Designing a minibinder against an Enterococcus thioredoxin domain-containing protein

Our target is a thioredoxin domain-containing protein from Enterococcus. Here is its sequence, which may cover just one domain: MKKVIFPMLLLINTGLSLAGCTNSNNVTTESAVFPISSVEVLNPKQKEAYKNNTISLNLVSPVEFTEKLKEVSDKETIFVYFGRVTCPYCRSFVAELNKLLNSQSPTIFYIDTENTETNLDIQNIRKQYDVEFVPSFIKIKNQNIDTYNSEIEKLEDFFLNLIHLF

We start from this helical minibinder of 76 residues: QRLAEVLRQAARKAGDYDYQAIARRILDWMDRNGYSGGPAIRRELEEFAASPSENQRRRRRFANFLRSAVEELEAQ

The site on the target is mostly loops. It offers aromatic rings at F34, Y89 and F133, positive charges at R84 and R126, and negative charges at E117, E132 and E151. Every structure and binding verdict here is predicted, not measured. A script picks the swaps, and each candidate is built from and compared with the best design so far, which we'll call the template.

We begin with R67S, in the binder's fourth helix, where the arginine forms a salt bridge with target E132. As far as predicted binding goes, the swap is neutral, so the template stays. Serine makes no lasting contact, while binder K13 and Y17 gain packing against target E117 and V39, respectively. The bridge seems dispensable, as exposed ion pairs often are.

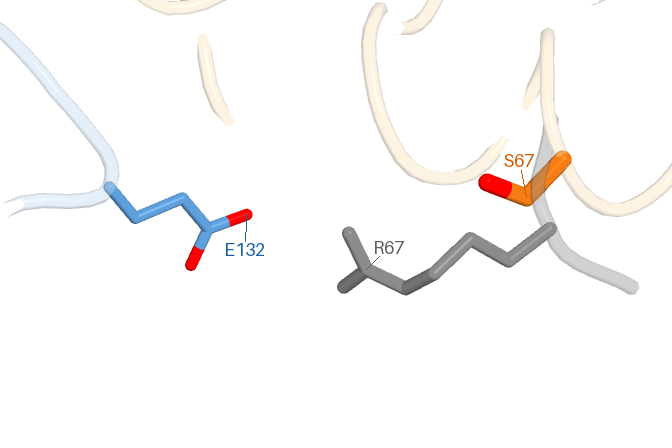
R67S beside target E132, with the old side chain in gray, the new one in orange and the target in blue. Only one of the repeated predictions is pictured each time, with dashes for its possible hydrogen bonds; the text counts only contacts that most of the models share.

Next come V6T and R59H together. Binder V6, in the first helix, rests on target F34. Binder R59, in the fourth, lies against target Y89 and F133 and hydrogen-bonds to the backbone of V134. Predicted binding falls far below the template's, and we drop the pair. No reliable bound arrangement emerges. Histidine may lack arginine's reach, or threonine may be too polar for the ring, but we can't separate the two effects.

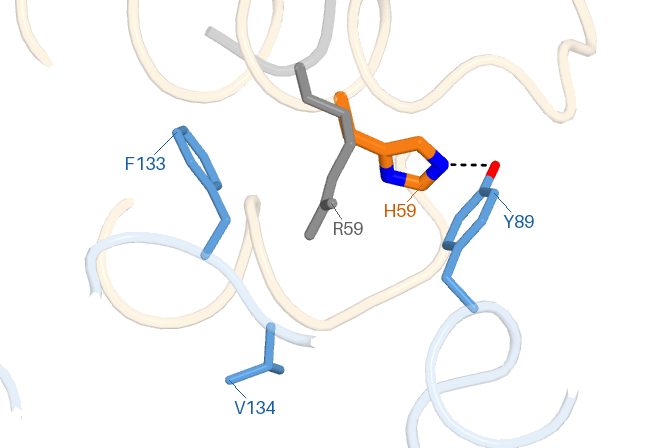
R59H with target Y89, F133 and V134.

Now take A21D, at a second-helix alanine with no lasting target contact. Carrying it, the modelled complex appears more stable, and this becomes the template. The aspartate makes no lasting contact either. Elsewhere, binder S53 settles against target Y89 and binder V6 leaves target F34, though these changes don't clearly explain the gain.

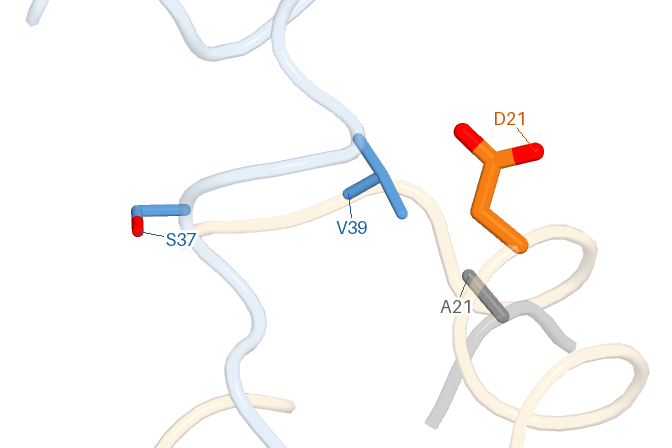
A21D with target S37 and V39.

The next candidate combines I26V and Q56L. Binder I26, in the second helix, only grazes target F34, while Q56, in the fourth, leans on target E151 and shares a backbone hydrogen bond with it. The prediction flags a possible affinity gain, and both swaps enter the template. Valine sits more fully against F34, and leucine keeps the E151 contacts while adding target F133. Both plausibly bury more aromatic surface, so neither gets sole credit.

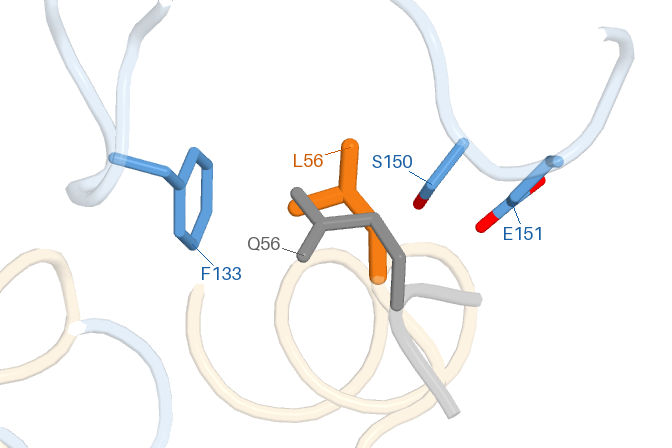
Q56L with target F133, S150 and E151.

Then we have Q9K with R60N. Binder Q9, in the first helix, touches target E30 and F34, and R60, in the fourth, lies against target F133. The computed interface rates far worse than the template's, so neither is kept. With no dependable placement of the binder, we can only guess: asparagine may be too short to cover F133, or lysine may sit poorly beside F34.

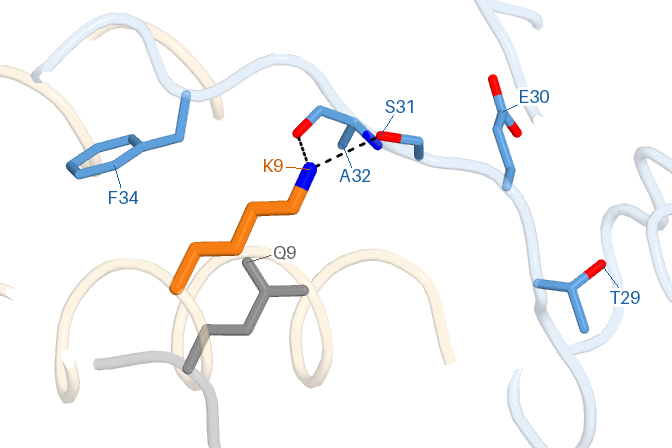
Q9K near target E30, S31, A32 and F34.

Consider L56K, which replaces the leucine touching target F133 and E151. For predicted binding, this is strongly detrimental, and leucine stays. The binder shifts, and lysine still touches E151 but loses F133 and the backbone hydrogen bond. A nearby glutamate apparently doesn't compensate for giving up nonpolar contact with the ring.

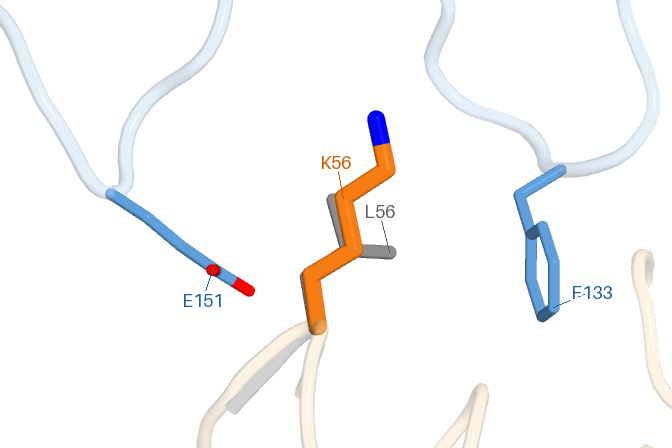
L56K with target F133 and E151, the old binder laid onto the new pose.

Now we pair K13L with R25Q. Binder K13, in the first helix, touches target F34 and I36 and forms a salt bridge with E117. Binder R25, in the second, touches target F34 and hydrogen-bonds to S38. Predicted binding is flat, leaving the template unchanged. Both new side chains contact target I36, the glutamine bonds to the backbone of target S37, and binder Y17 reaches S38. The new contacts may roughly offset the lost ones.

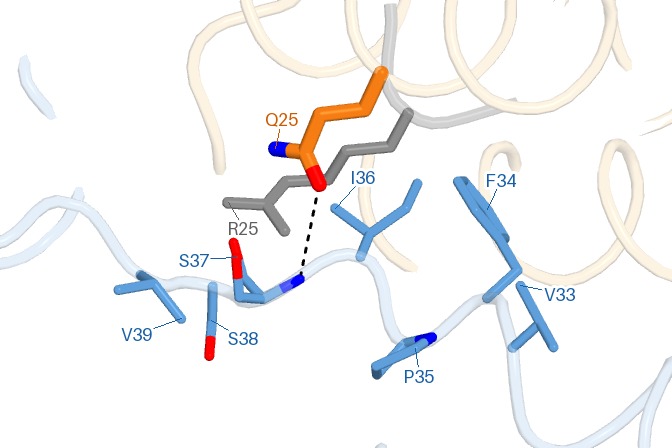
R25Q along the target stretch from V33 to V39.

We turn to E54M, in a binder loop, where the glutamate rests against target Y89. With methionine, the complex is predicted to be more stable, and we have a new template. The side chain still rests on Y89, and binder Y19 gains a backbone hydrogen bond to that same tyrosine. A flexible, uncharged side chain probably suits the ring better than a carboxylate, which is costly to pull out of water.

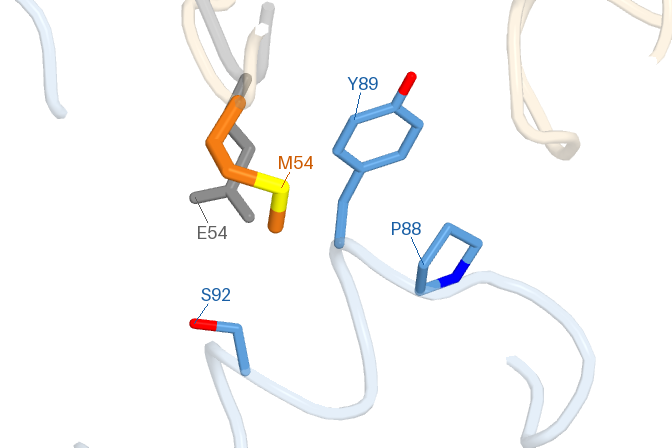
E54M with target P88, Y89 and S92.

Here is K13L by itself. In this template, the lysine touches target F34 and pairs with E117. The expected effect on affinity is about nil, so we keep lysine. Leucine holds the F34 contact, but binder A10 loses its own, and binder D16 ends up near the like charge of E117. Once again, a salt bridge looks optional.

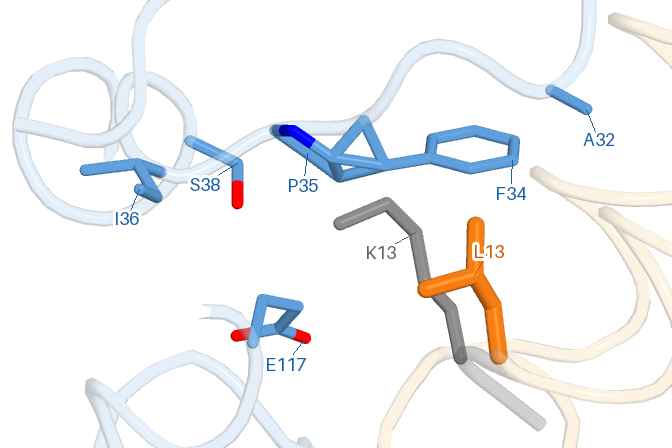
K13L with target F34, I36 and E117.

Next is V70T, at a fourth-helix valine that makes no persistent contact with the target. The predicted interface comes out far worse, and the swap is discarded. Threonine makes none either, so the contacts don't explain this. Perhaps its hydroxyl disturbs the binder's own packing.

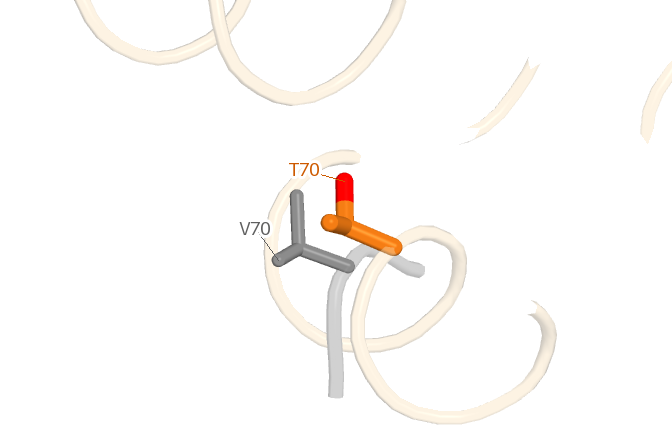
V70T, with no target residue close enough to draw.

L56K now comes up in the template carrying M54, where the leucine still touches target F133 and E151. In terms of modelled binding, it is very harmful, and we leave it behind. Lysine trades those contacts for a hydrogen bond to target S150. Binder M54 gains target P88, but binder D18 loses it, and the bond from binder Y19 to target Y89 disappears. This strengthens the case for nonpolar contact at position 56.

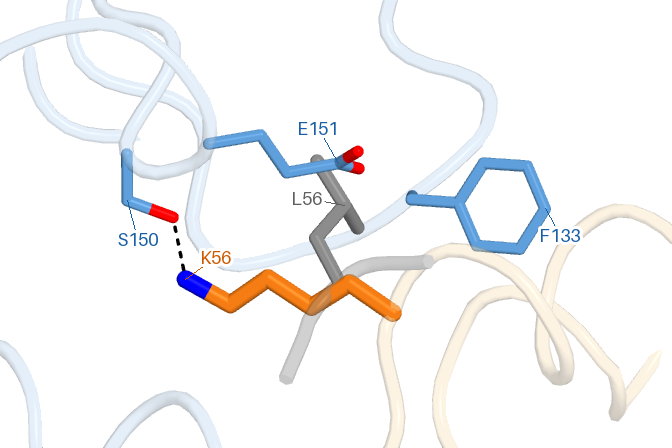
L56K with target F133, S150 and E151.

A40E takes us to the third helix, to an alanine that doesn't engage the target. Computed binding stays level, and the template stands. Glutamate doesn't engage it either, and presumably its charge is comfortable in solvent.

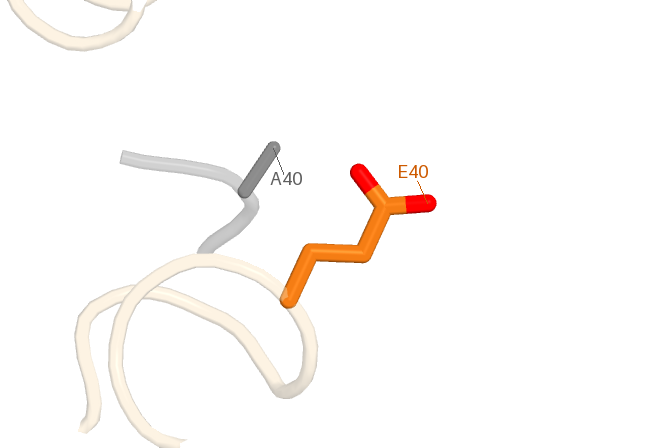
A40E, with no target residue near enough to show.

What about G15I? This loop glycine forms a hydrogen bond with target V134, backbone to backbone. The modelled complex appears far less stable with isoleucine, so glycine stays. The binder can no longer be placed with confidence. A branched side chain may block the close approach, or forbid a backbone shape that glycine allows.

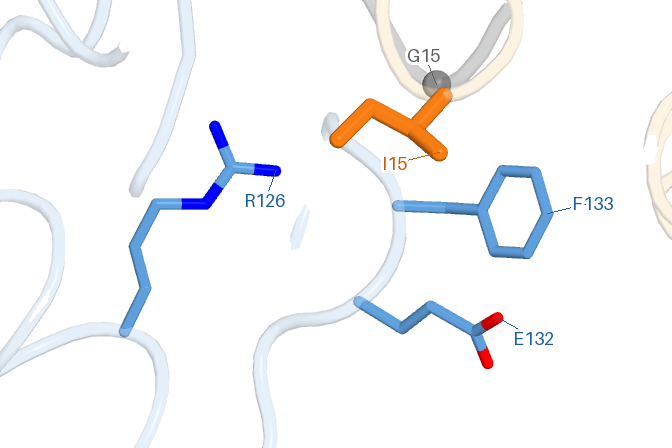
G15I with target R126, E132 and F133.

Next door is D16H. The loop aspartate nestles against target R84 and V134 and forms salt bridges with R84 and R126. The prediction points to a large affinity loss, and we retain aspartate. There is no trustworthy complex to inspect, but a bulkier, mostly neutral histidine would be a poor partner for those arginines.

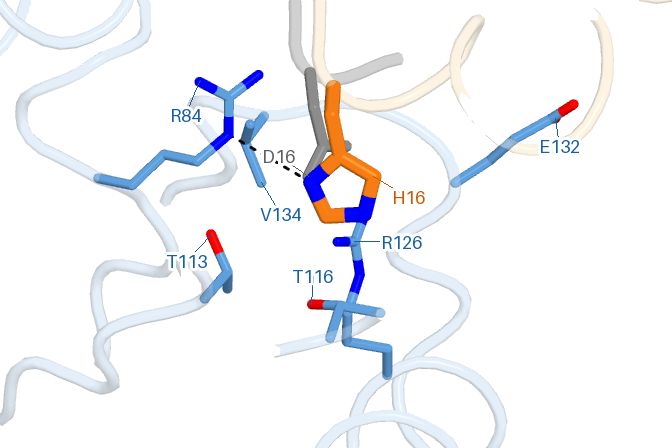
D16H with target R84, R126 and V134.

Another candidate joins K13Q and V26W. Both original residues touch target F34, and the lysine also pairs with E117. The interface is expected to be far worse than the template's, and neither swap survives. The binder shifts, with glutamine touching target F34 and I36 and tryptophan only brushing F34. Among other changes, binder Y19 loses its bond to target Y89. Since position 13 tolerates leucine, tryptophan's bulk is the likelier cause, though no candidate isolates it.

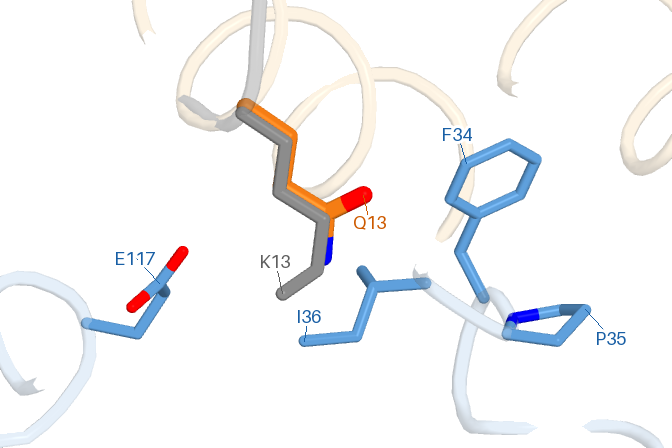
K13Q with target F34, I36 and E117, the old binder laid onto the new pose.

Now consider A14L, where a first-helix alanine just brushes target F133. For binding, the swap is predicted to be severely detrimental, and alanine stays. Leucine does press against F133, and other binder residues gain contacts with target P88 and Y89. But binder G15 loses its backbone bond to target V134, and binder D16 loses target R126 and V134. The added bulk seems to pry that loop away.

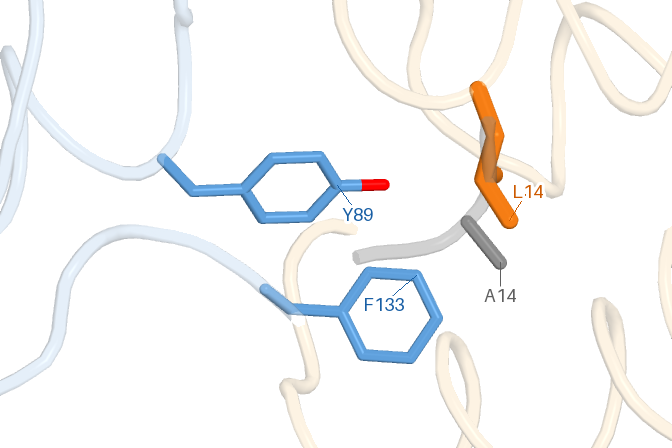
A14L with target Y89 and F133.

So the best design carries A21D, I26V, E54M and Q56L. Its complex is confidently modelled, and it is predicted to bind far better than the starting design. Here is its sequence: QRLAEVLRQAARKAGDYDYQDIARRVLDWMDRNGYSGGPAIRRELEEFAASPSMNLRRRRRFANFLRSAVEELEAQ

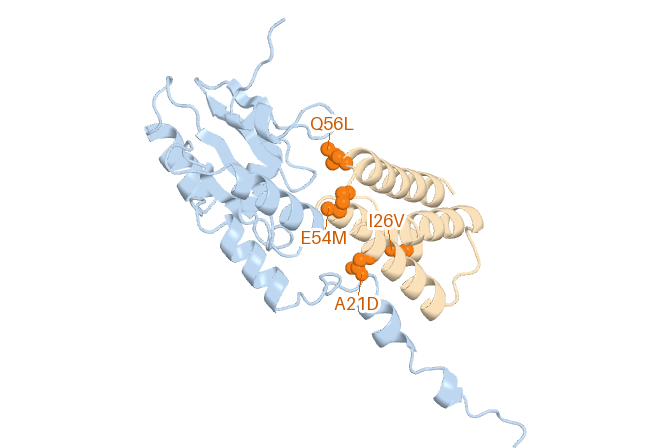
The whole final complex, with the target in pale blue, the binder in pale orange and the side chains that differ from the start as orange spheres.

What does this target want from a binder? The predictions favor a close-fitting stretch with a small residue at binder position 14, glycine at 15 against the backbone of target V134, and aspartate at 16 facing target R84 and R126. They also favor nonpolar side chains on the target's rings: methionine at 54 on Y89, leucine at 56 on F133 and, less certainly, valine at 26 on F34. Binder V6, Q9, R59 and R60 look worth keeping, though they are tested only in pairs, and D21 and V70 are favored without any lasting target contact.

Binder positions 13, 25, 40 and 67 tolerate some change. What the predictions discourage is bulk at 14, 15 and probably 26, losing the acid at 16, lysine at 56, and a polar threonine at 70.